Mutations in a nanobody designed against a Spiribacter DUF4325 protein

The target is a DUF4325 domain-containing protein from Spiribacter.

Target sequence: MTSAIKPEGSDLASRATGAALRESIEQSARDDGLATVDLSGVQTLAESFADEAFGVLALRHGVDWVVEHVEFHGASEAVLTTIARVIDRRYPVEVA

Starting nanobody, numbered sequentially along the chain: EVQLVESGGGLVQAGGSLRLSCVASGITISNDVMAWYRQPPGNERDWVATIWLKWTAYADSVKGRFTVSRDNAKNTLYLQMNSLEPEDTATYYCWDHDNGIWGQGTLVTVSS

Folding the sequences together gives this model.
């Protein structure tokens, strides 16, 4: 049985706890090839938390890596949209 | 010209299924946050489902019955609607968050 990473609390707002989540994701990807993040209890997701947890993750590894190694379960519309926005911010469209 | 065109709506009996399509032209939707919304007669437009890359989110009222998906080769967003109920009667709209555009809508009527 694969254990999901479940962030503590329903209101995720601090960069410190965002960085801790990012490190847990990176560890699970190294150890298991996949990180499953359970967001079903999350009511609010501040952009600062999301940027530190997922934006920096995409900056470090690229969006393709995040798609390959990360699963999000139970996200609301607002949570998923915030994650998309912070990842897009760190991965701007190239102009040819 | 940039547009989203929905199709697949119609009249269906309760318990039935429909698949809606949203074909995009003038833009590529493969990396966009895409969504389905619906507007029941005489009511506000309500969120149904969102997809970004491989990740999805659903309104509680449709979880387990509706599935959003995307075919990047066809530049098309889909909504598979199963176990339809009369409360699902609405005009369904495709939304591209990244470009800020709506489709014109496709009507779904679920009869009891």
């Amino acid at each position: 049985m694969t254990s999901a990473i479940k962030p503590e609390g329903s209101d995720l707002a601090s960069r410190a706890t965002g960085a801790a989540l990012r490190e847990s994701i990176e560890q699970s990807a190294r150890d298991d090839g996949l990180a499953t993040v359970d967001l079903s209890g999350v009511q609010t997701l501040a952009e600062s938390f999301a940027d530190e947890a997922f934006g920096v993750l995409a900056l470090r590894h690229g969006v393709d890596w995040v798609v390959e190694h990360v699963e999000f379960h139970g996200a609301s519309e607002a949570v998923l949209t915030t994650i998309a926005r912070v990842i897009d911010r760190r991965y701007p469209v190239e102009v040819a | 010209e940039v547009q989203l065109v929905e199709s697949g709506g119609g009249l269906v009996q309760a318990g039935g299924s429909l698949r809606l399509s949203c074909v995009a032209s003038g833009i590529t939707i493969s990396n966009d946050v895409m969504a389905w919304y619906r507007q029941p007669p005489g009511n506000e437009r309500d969120w149904v489902a969102t997809i970004w890359l491989k990740w999805t989110a659903y309104a509680d009222s449709v979880k387990g019955r509706f599935t959003v998906s995307r075919d990047n080769a066809k530049n098309t967003l889909y909504l598979q609607m199963n176990s339809l109920e009369p409360e699902d009667t609405a005009t369904y709209y495709c939304w591209d968050h990244d470009n800020g555009i709506w489709g014109q809508g496709t009507l779904v009527t679920v009869s009891s």

All structures and binding outcomes here are computed predictions, and none has been measured in an experiment.

The first design changes the nanobody's Thr50 to Asn in CDR2, where the threonine rests against Leu80 on a target helix. Predicted binding is weaker. Asn50 contacts target Glu77 instead of Leu80, probably because its polar amide is a poor partner for leucine. The starting sequence remains the working design.

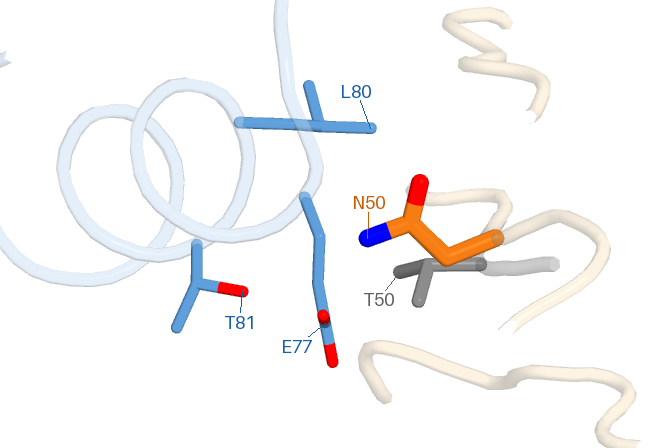
Thr50 to Asn beside target Glu77, Leu80 and Thr81, with the old side chain gray, the new one orange and target residues blue. Each close-up shows one of several predicted models, with close polar atoms joined by dashes; the text counts only contacts that most of the models share.

The second design combines Asp32 to Leu in CDR1 with His97 to Tyr in CDR3. Asp32 has no steady contact with the target, and His97 only grazes target Thr81. The pair is predicted to stabilize the complex, and both mutations enter the working design. Tyr97 lies against target Glu77 and Thr81 and hydrogen-bonds to the glutamate, while Leu32 makes no lasting contact. The longer reach of tyrosine is a plausible explanation, although an indirect contribution from Leu32 cannot be excluded.

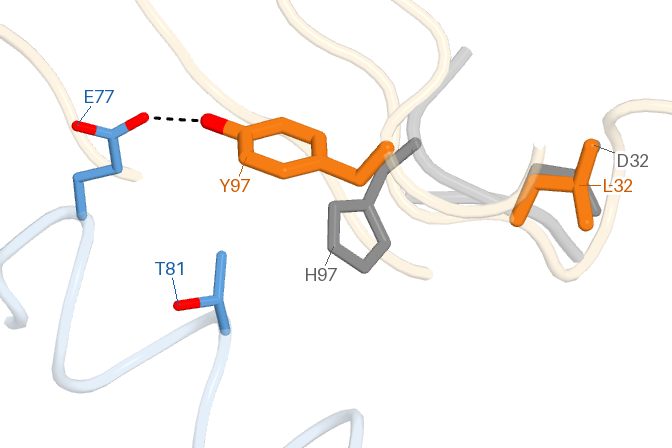
His97 to Tyr and Asp32 to Leu, with target Glu77 and Thr81.

Next comes Leu53 to Val, at a CDR2 position that contacts Val67 on another target helix. This mutation is predicted to destabilize the complex and is dropped. Val53 still meets Val67, and nanobody Ala57 gains contact with target Ser76. These contacts do not explain the loss, though the shorter side chain may cover the hydrophobic surface less fully.

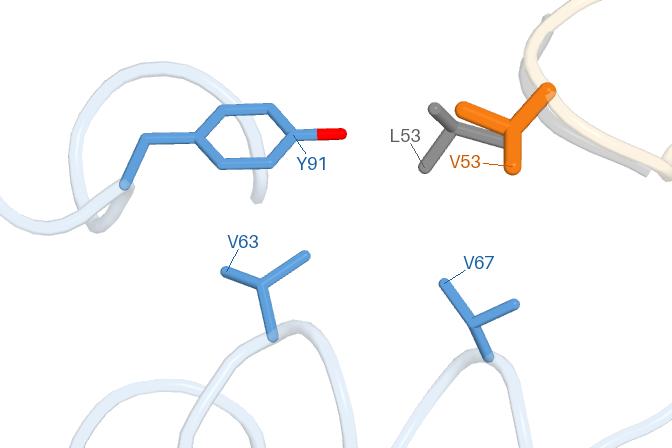
Leu53 to Val, near target Val63, Val67 and Tyr91.

The fourth design carries Val33 to Met in CDR1 and Tyr97 to Phe. Val33 brushes target Thr81 and Ala84, while Tyr97 contacts Thr81 and hydrogen-bonds to Glu77. Predicted binding is much weaker, so neither is kept. Met33 sits more firmly against Thr81 and Ala84, but Phe97 only skims the target, and nanobody Thr50 loses target Leu80. Removal of the hydrogen-bonding hydroxyl and crowding by methionine could both contribute.

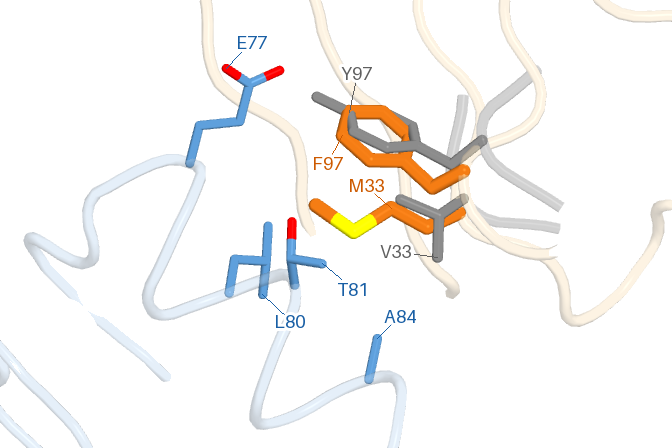
Tyr97 to Phe and Val33 to Met, with target Glu77, Leu80, Thr81 and Ala84.

Lys54 to Val and Trp55 to Ile are then made together in CDR2. Lys54 hydrogen-bonds to the backbone of target Val67 and Val70. Trp55 also bonds to the Val70 backbone and lies across Val66, Val67, Glu71 and Phe72, where a helix meets a strand. The predicted destabilization is large, and the pair is discarded. The variant has no reliably modelled binding position, so its contacts are unknown. Neither new side chain can donate a hydrogen bond, and isoleucine covers much less surface than tryptophan, which may account for the result.

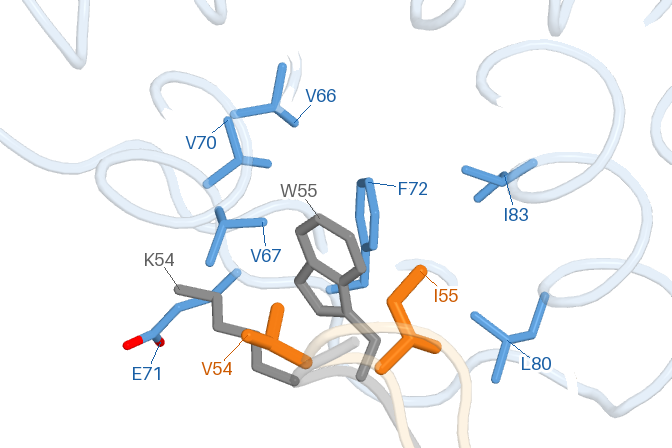
Trp55 to Ile and Lys54 to Val, laid onto the earlier design's pose near target Val66, Val67, Val70, Glu71 and Phe72.

The sixth design changes Trp52 to Phe in CDR2, where the tryptophan contacts Ile83, Ala84 and Ile87 along a target helix. Predicted binding is stronger, and Phe52 joins the working design. It retains Ala84 and Ile87 but gives up Ile83. Elsewhere, nanobody Trp55 now reaches target Ile87, and Asn31 settles against target Tyr91. The smaller ring appears to keep the hydrophobic contact while letting neighboring residues fit more closely.

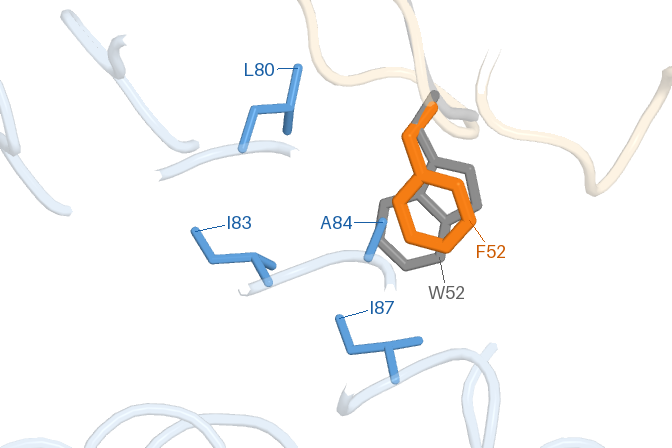
Trp52 to Phe, facing target Leu80, Ile83, Ala84 and Ile87.

Asn99 to His alters a CDR3 residue that has no persistent contact with the target. Predicted binding is essentially unchanged, and Asn99 stays. The histidine also remains clear of the target, which likely explains the lack of effect.

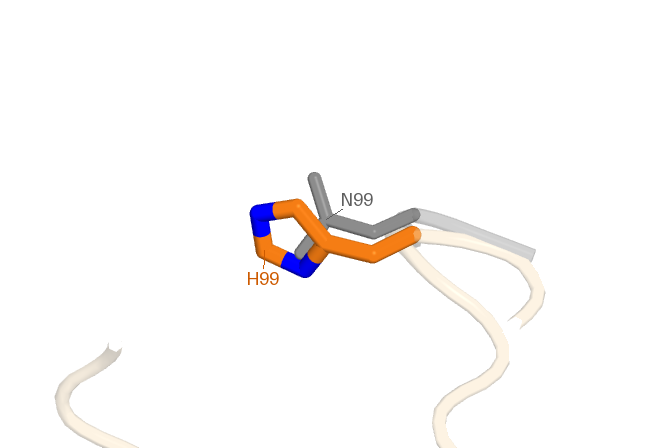
Asn99 to His, with no target residue close enough to be drawn.

The eighth design changes Leu53 to Ile, again at the contact with target Val67. The complex is predicted to be about as stable as before, and leucine is retained. Ile53 keeps the Val67 contact. Together with the valine result, this suggests that side-chain size matters more here than the position of the branch.

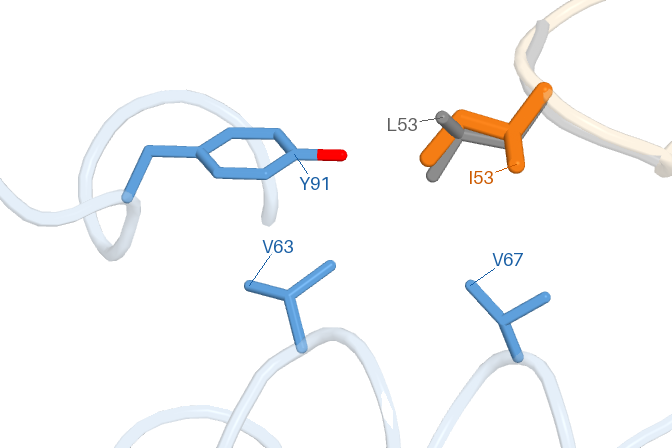
Leu53 to Ile, near target Val63, Val67 and Tyr91.

The next design pairs Phe52 to Trp with Tyr97 to Asp. Phe52 contacts target Ala84 and Ile87, and Tyr97 engages Glu77 and Thr81. These mutations are predicted to destabilize the complex and are not adopted. Trp52 meets the same residues, but nanobody Asn31 no longer rests on target Tyr91, nor Trp55 on Ile87. Asp97 only grazes Thr81 and loses the bond to Glu77, whose negative charge it shares. Reversing the earlier gain at position 52 could be enough to explain the result, and a salt bridge from nanobody Lys54 to target Glu71 does not offset it.

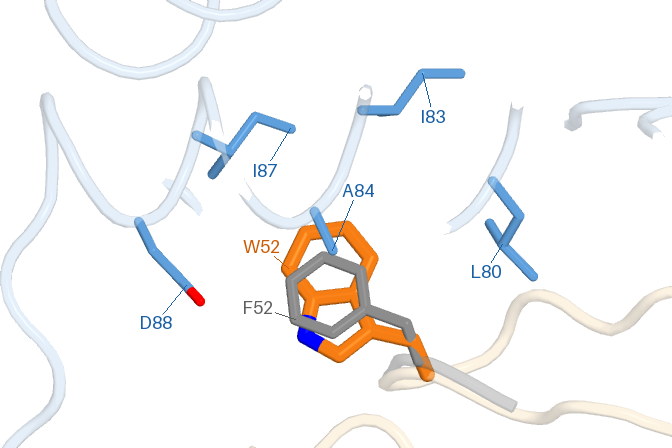
Phe52 to Trp, with target Leu80, Ile83, Ala84, Ile87 and Asp88.

The tenth design has Asn31 to Phe in CDR1 and Tyr97 to Thr. Asn31 lies against Tyr91 in a target loop and hydrogen-bonds to it, while Tyr97 holds target Glu77 and Thr81. Predicted binding weakens, leaving the working design as it is. Phe31 contacts Tyr91 without the hydrogen bond, and Thr97 makes no steady contact. Threonine has a hydroxyl but is probably too short to place it near Glu77, although the two effects are not separated.

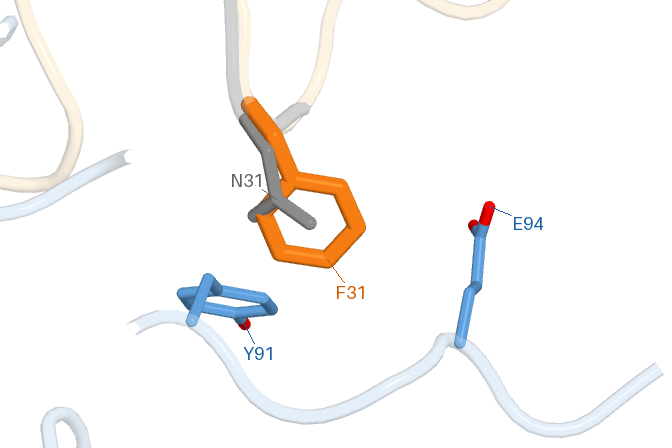
Asn31 to Phe, beside target Tyr91 and Glu94.

Leu53 to Ile is then combined with Asp98 to Glu in CDR3. Leu53 touches target Val67, and Asp98 has no consistent partner in the working design. There is no appreciable change in predicted binding, and neither mutation is carried forward. Ile53 contacts both Val67 and Tyr91 of the target, while Glu98 stays unengaged. Since Ile53 is neutral alone, lengthening the acid at position 98 seems to matter little.

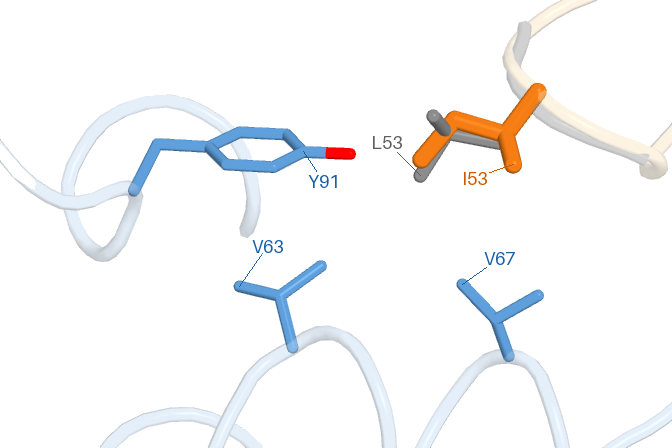
Leu53 to Ile, with target Val63, Val67 and Tyr91.

The twelfth design introduces Phe52 to Met and Lys54 to Ser. Phe52 covers target Ala84 and Ile87, and Lys54 bonds to the backbone of Val67 and Val70. The pair is predicted to destabilize the complex severely and is set aside. No dependable binding arrangement emerges. Serine may be too short to replace the lysine's bonds, and methionine lacks a flat, rigid ring. Both designs that remove Lys54 behave this way, but each also alters an aromatic contact.

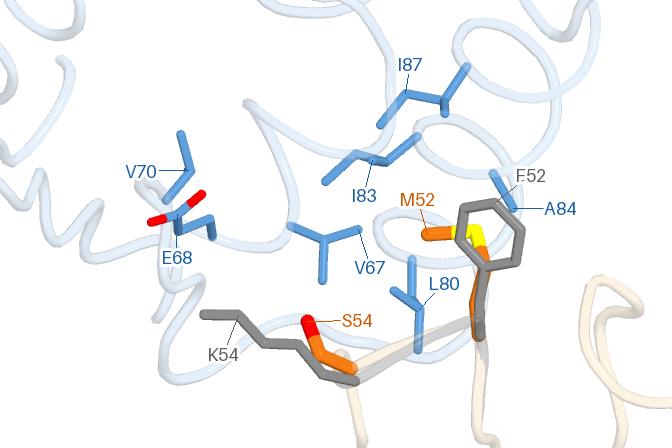
Phe52 to Met and Lys54 to Ser, laid onto the earlier design's pose near target Val67, Val70, Ala84 and Ile87.

Ala57 to Gly removes a CDR2 methyl group that rests on target Leu80. Predicted binding is weaker, so alanine stays. Gly57 makes only glancing contact with target Ala75 and Leu80. The likely cost is a small hydrophobic contact, perhaps along with added backbone flexibility.

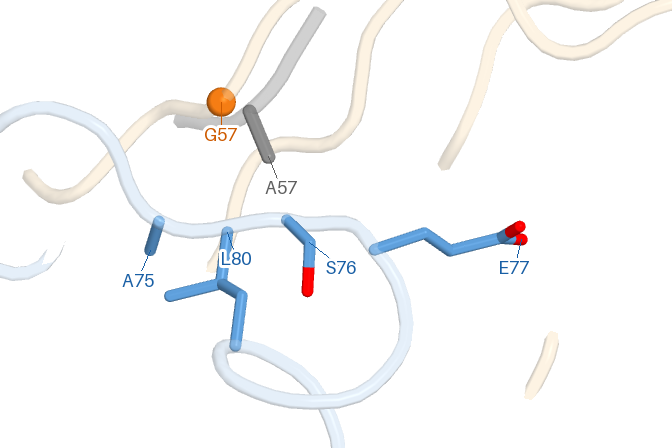
Ala57 to Gly, near target Ala75, Ser76, Glu77 and Leu80.

The fourteenth design makes two CDR1 mutations, Asn31 to Arg and Val33 to Thr. Asn31 hydrogen-bonds to target Tyr91, and Val33 lightly touches Thr81 and Ala84. Together they are predicted to stabilize the complex, and both become part of the working design. Arg31 lies against Tyr91 without the hydrogen bond, and Thr33 makes firmer contact with Ala84. Arginine often pairs well with aromatic rings, and threonine adds polarity with little change in size, but the gain cannot be assigned to either alone.

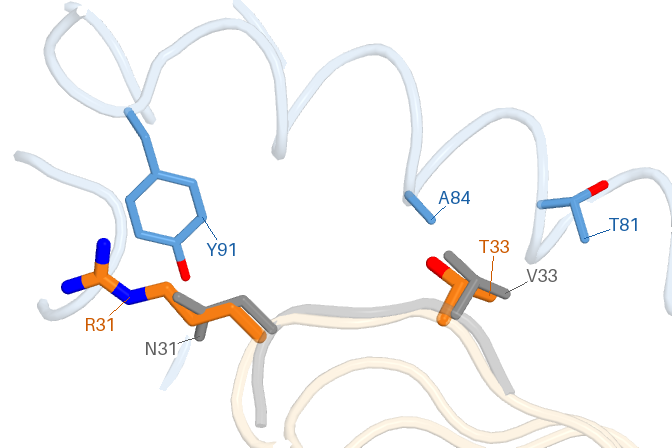
Asn31 to Arg and Val33 to Thr, with target Thr81, Ala84 and Tyr91.

Thr50 to Ile follows, at the contact with target Leu80. The result is weaker predicted binding, and threonine is retained. Ile50 touches both Leu80 and Glu77 of the target, but nanobody Ala57 loses Leu80. Asparagine and isoleucine both extend to Glu77 and both fare worse, which suggests that this site suits a compact side chain.

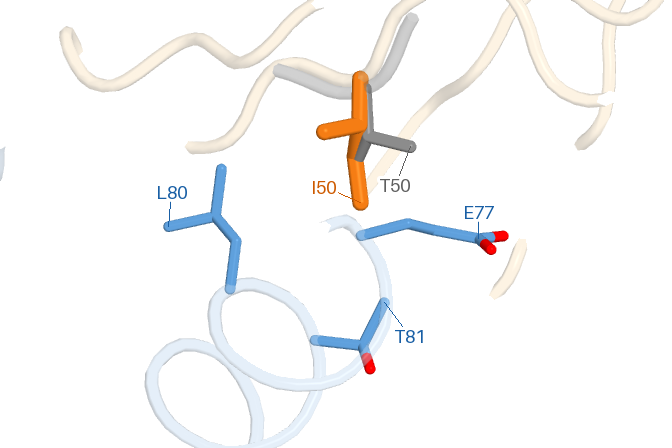
Thr50 to Ile, beside target Glu77, Leu80 and Thr81.

The sixteenth design combines Thr33 to Trp with Tyr97 to Ser. Thr33 sits against target Ala84, while Tyr97 touches Thr81 and bonds to Glu77. Predicted binding is far weaker, and both are dropped. Trp33 spreads over target Thr81, Ala84 and Arg85, and Ser97 has no lasting contact. Nanobody Arg31 gains a salt bridge to target Asp88, and nanobody Asp98 is no longer close to that like charge. These seemingly favorable changes are probably outweighed by the loss of tyrosine, the bulk at position 33, or both.

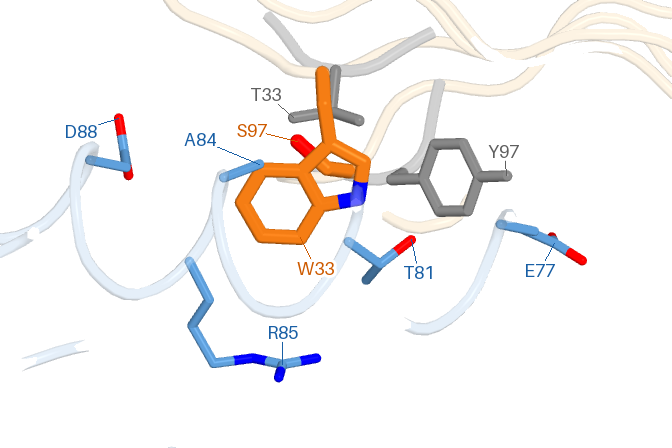
Thr33 to Trp and Tyr97 to Ser, with target Glu77, Thr81, Ala84, Arg85 and Asp88.

Another design joins Thr50 to Ile with Thr56 to Lys in CDR2. Thr50 rests on target Leu80, which Thr56 only brushes. The combination is predicted to destabilize the complex and is not kept. Ile50 again contacts target Glu77 and Leu80 while nanobody Ala57 loses Leu80, and Lys56 remains marginal. Ile50 is unfavorable alone, so it may explain the whole result.

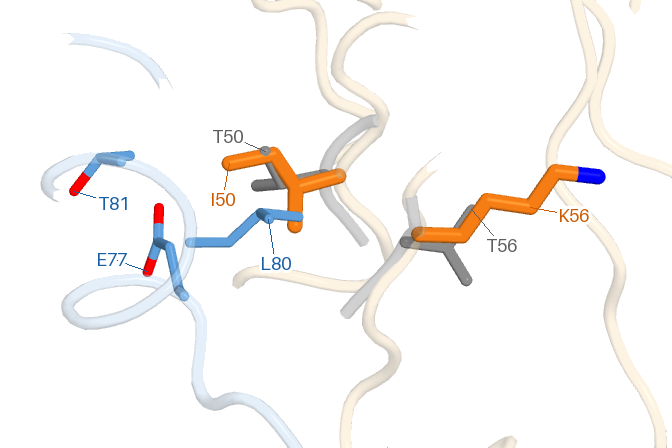
Thr50 to Ile and Thr56 to Lys, near target Glu77, Leu80 and Thr81.

The eighteenth design has Arg31 to Gln and Leu53 to Ala, at residues that contact target Tyr91 and Val67, respectively. Predicted binding is weaker, and the working design stands. Gln31 keeps Tyr91, which nanobody Phe52 now also reaches, but Ala53 scarcely meets Val67. Shortening position 53 is a likely cause, consistent with the valine result, though the loss of arginine may contribute.

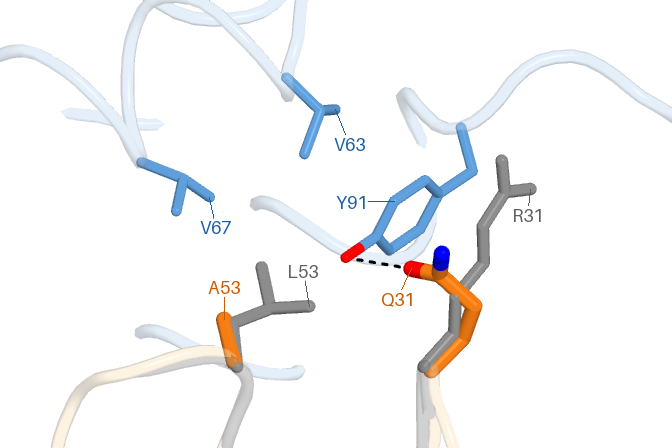
Arg31 to Gln and Leu53 to Ala, with target Val63, Val67 and Tyr91.

The best design overall is the fourteenth, which carries Asn31 to Arg, Asp32 to Leu, Val33 to Thr, Trp52 to Phe and His97 to Tyr. Its predicted binding is much stronger than that of the starting nanobody, and its interface is modelled with confidence.

Final sequence: EVQLVESGGGLVQAGGSLRLSCVASGITISRLTMAWYRQPPGNERDWVATIFLKWTAYADSVKGRFTVSRDNAKNTLYLQMNSLEPEDTATYYCWDYDNGIWGQGTLVTVSS

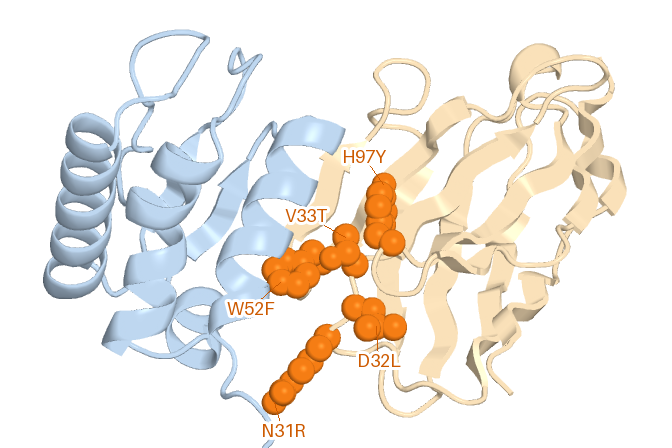
The whole final complex, with the target pale blue, the nanobody pale orange and side chains that differ from the start as orange spheres.

The predictions favor a binder whose CDR2 covers the target's hydrophobic surface and hydrogen-bonds to its exposed backbone. Nanobody Lys54 and Trp55 bond to the backbone around target Val67 and Val70, and the tryptophan also spans Val66 to Phe72 and reaches Ile87. Phenylalanine is preferred over tryptophan at position 52, against target Ala84 and Ile87. Position 53 suits leucine or isoleucine against target Val67, and compact Thr50 and Ala57 suit target Leu80.

At target Glu77, the predictions favor Tyr97, whose hydrogen bond accompanies one from framework Tyr37 and a contact from framework Trp47. In CDR1, they favor Arg31 against target Tyr91 together with a small Thr33 against Ala84. The support for these choices at 31, 33 and 97 comes only from paired mutations. Leu32 is retained without a steady contact, and the substitutions at 98 and 99 make little difference, although Asp98 remains near the like charge of target Asp88.

The changes to avoid, according to the predictions, are enlarging position 50 and shortening positions 53 or 57. Every design that replaces Lys54, Trp55 or Tyr97, or puts a bulky residue at position 33, is also predicted to bind more weakly, always with a second mutation present.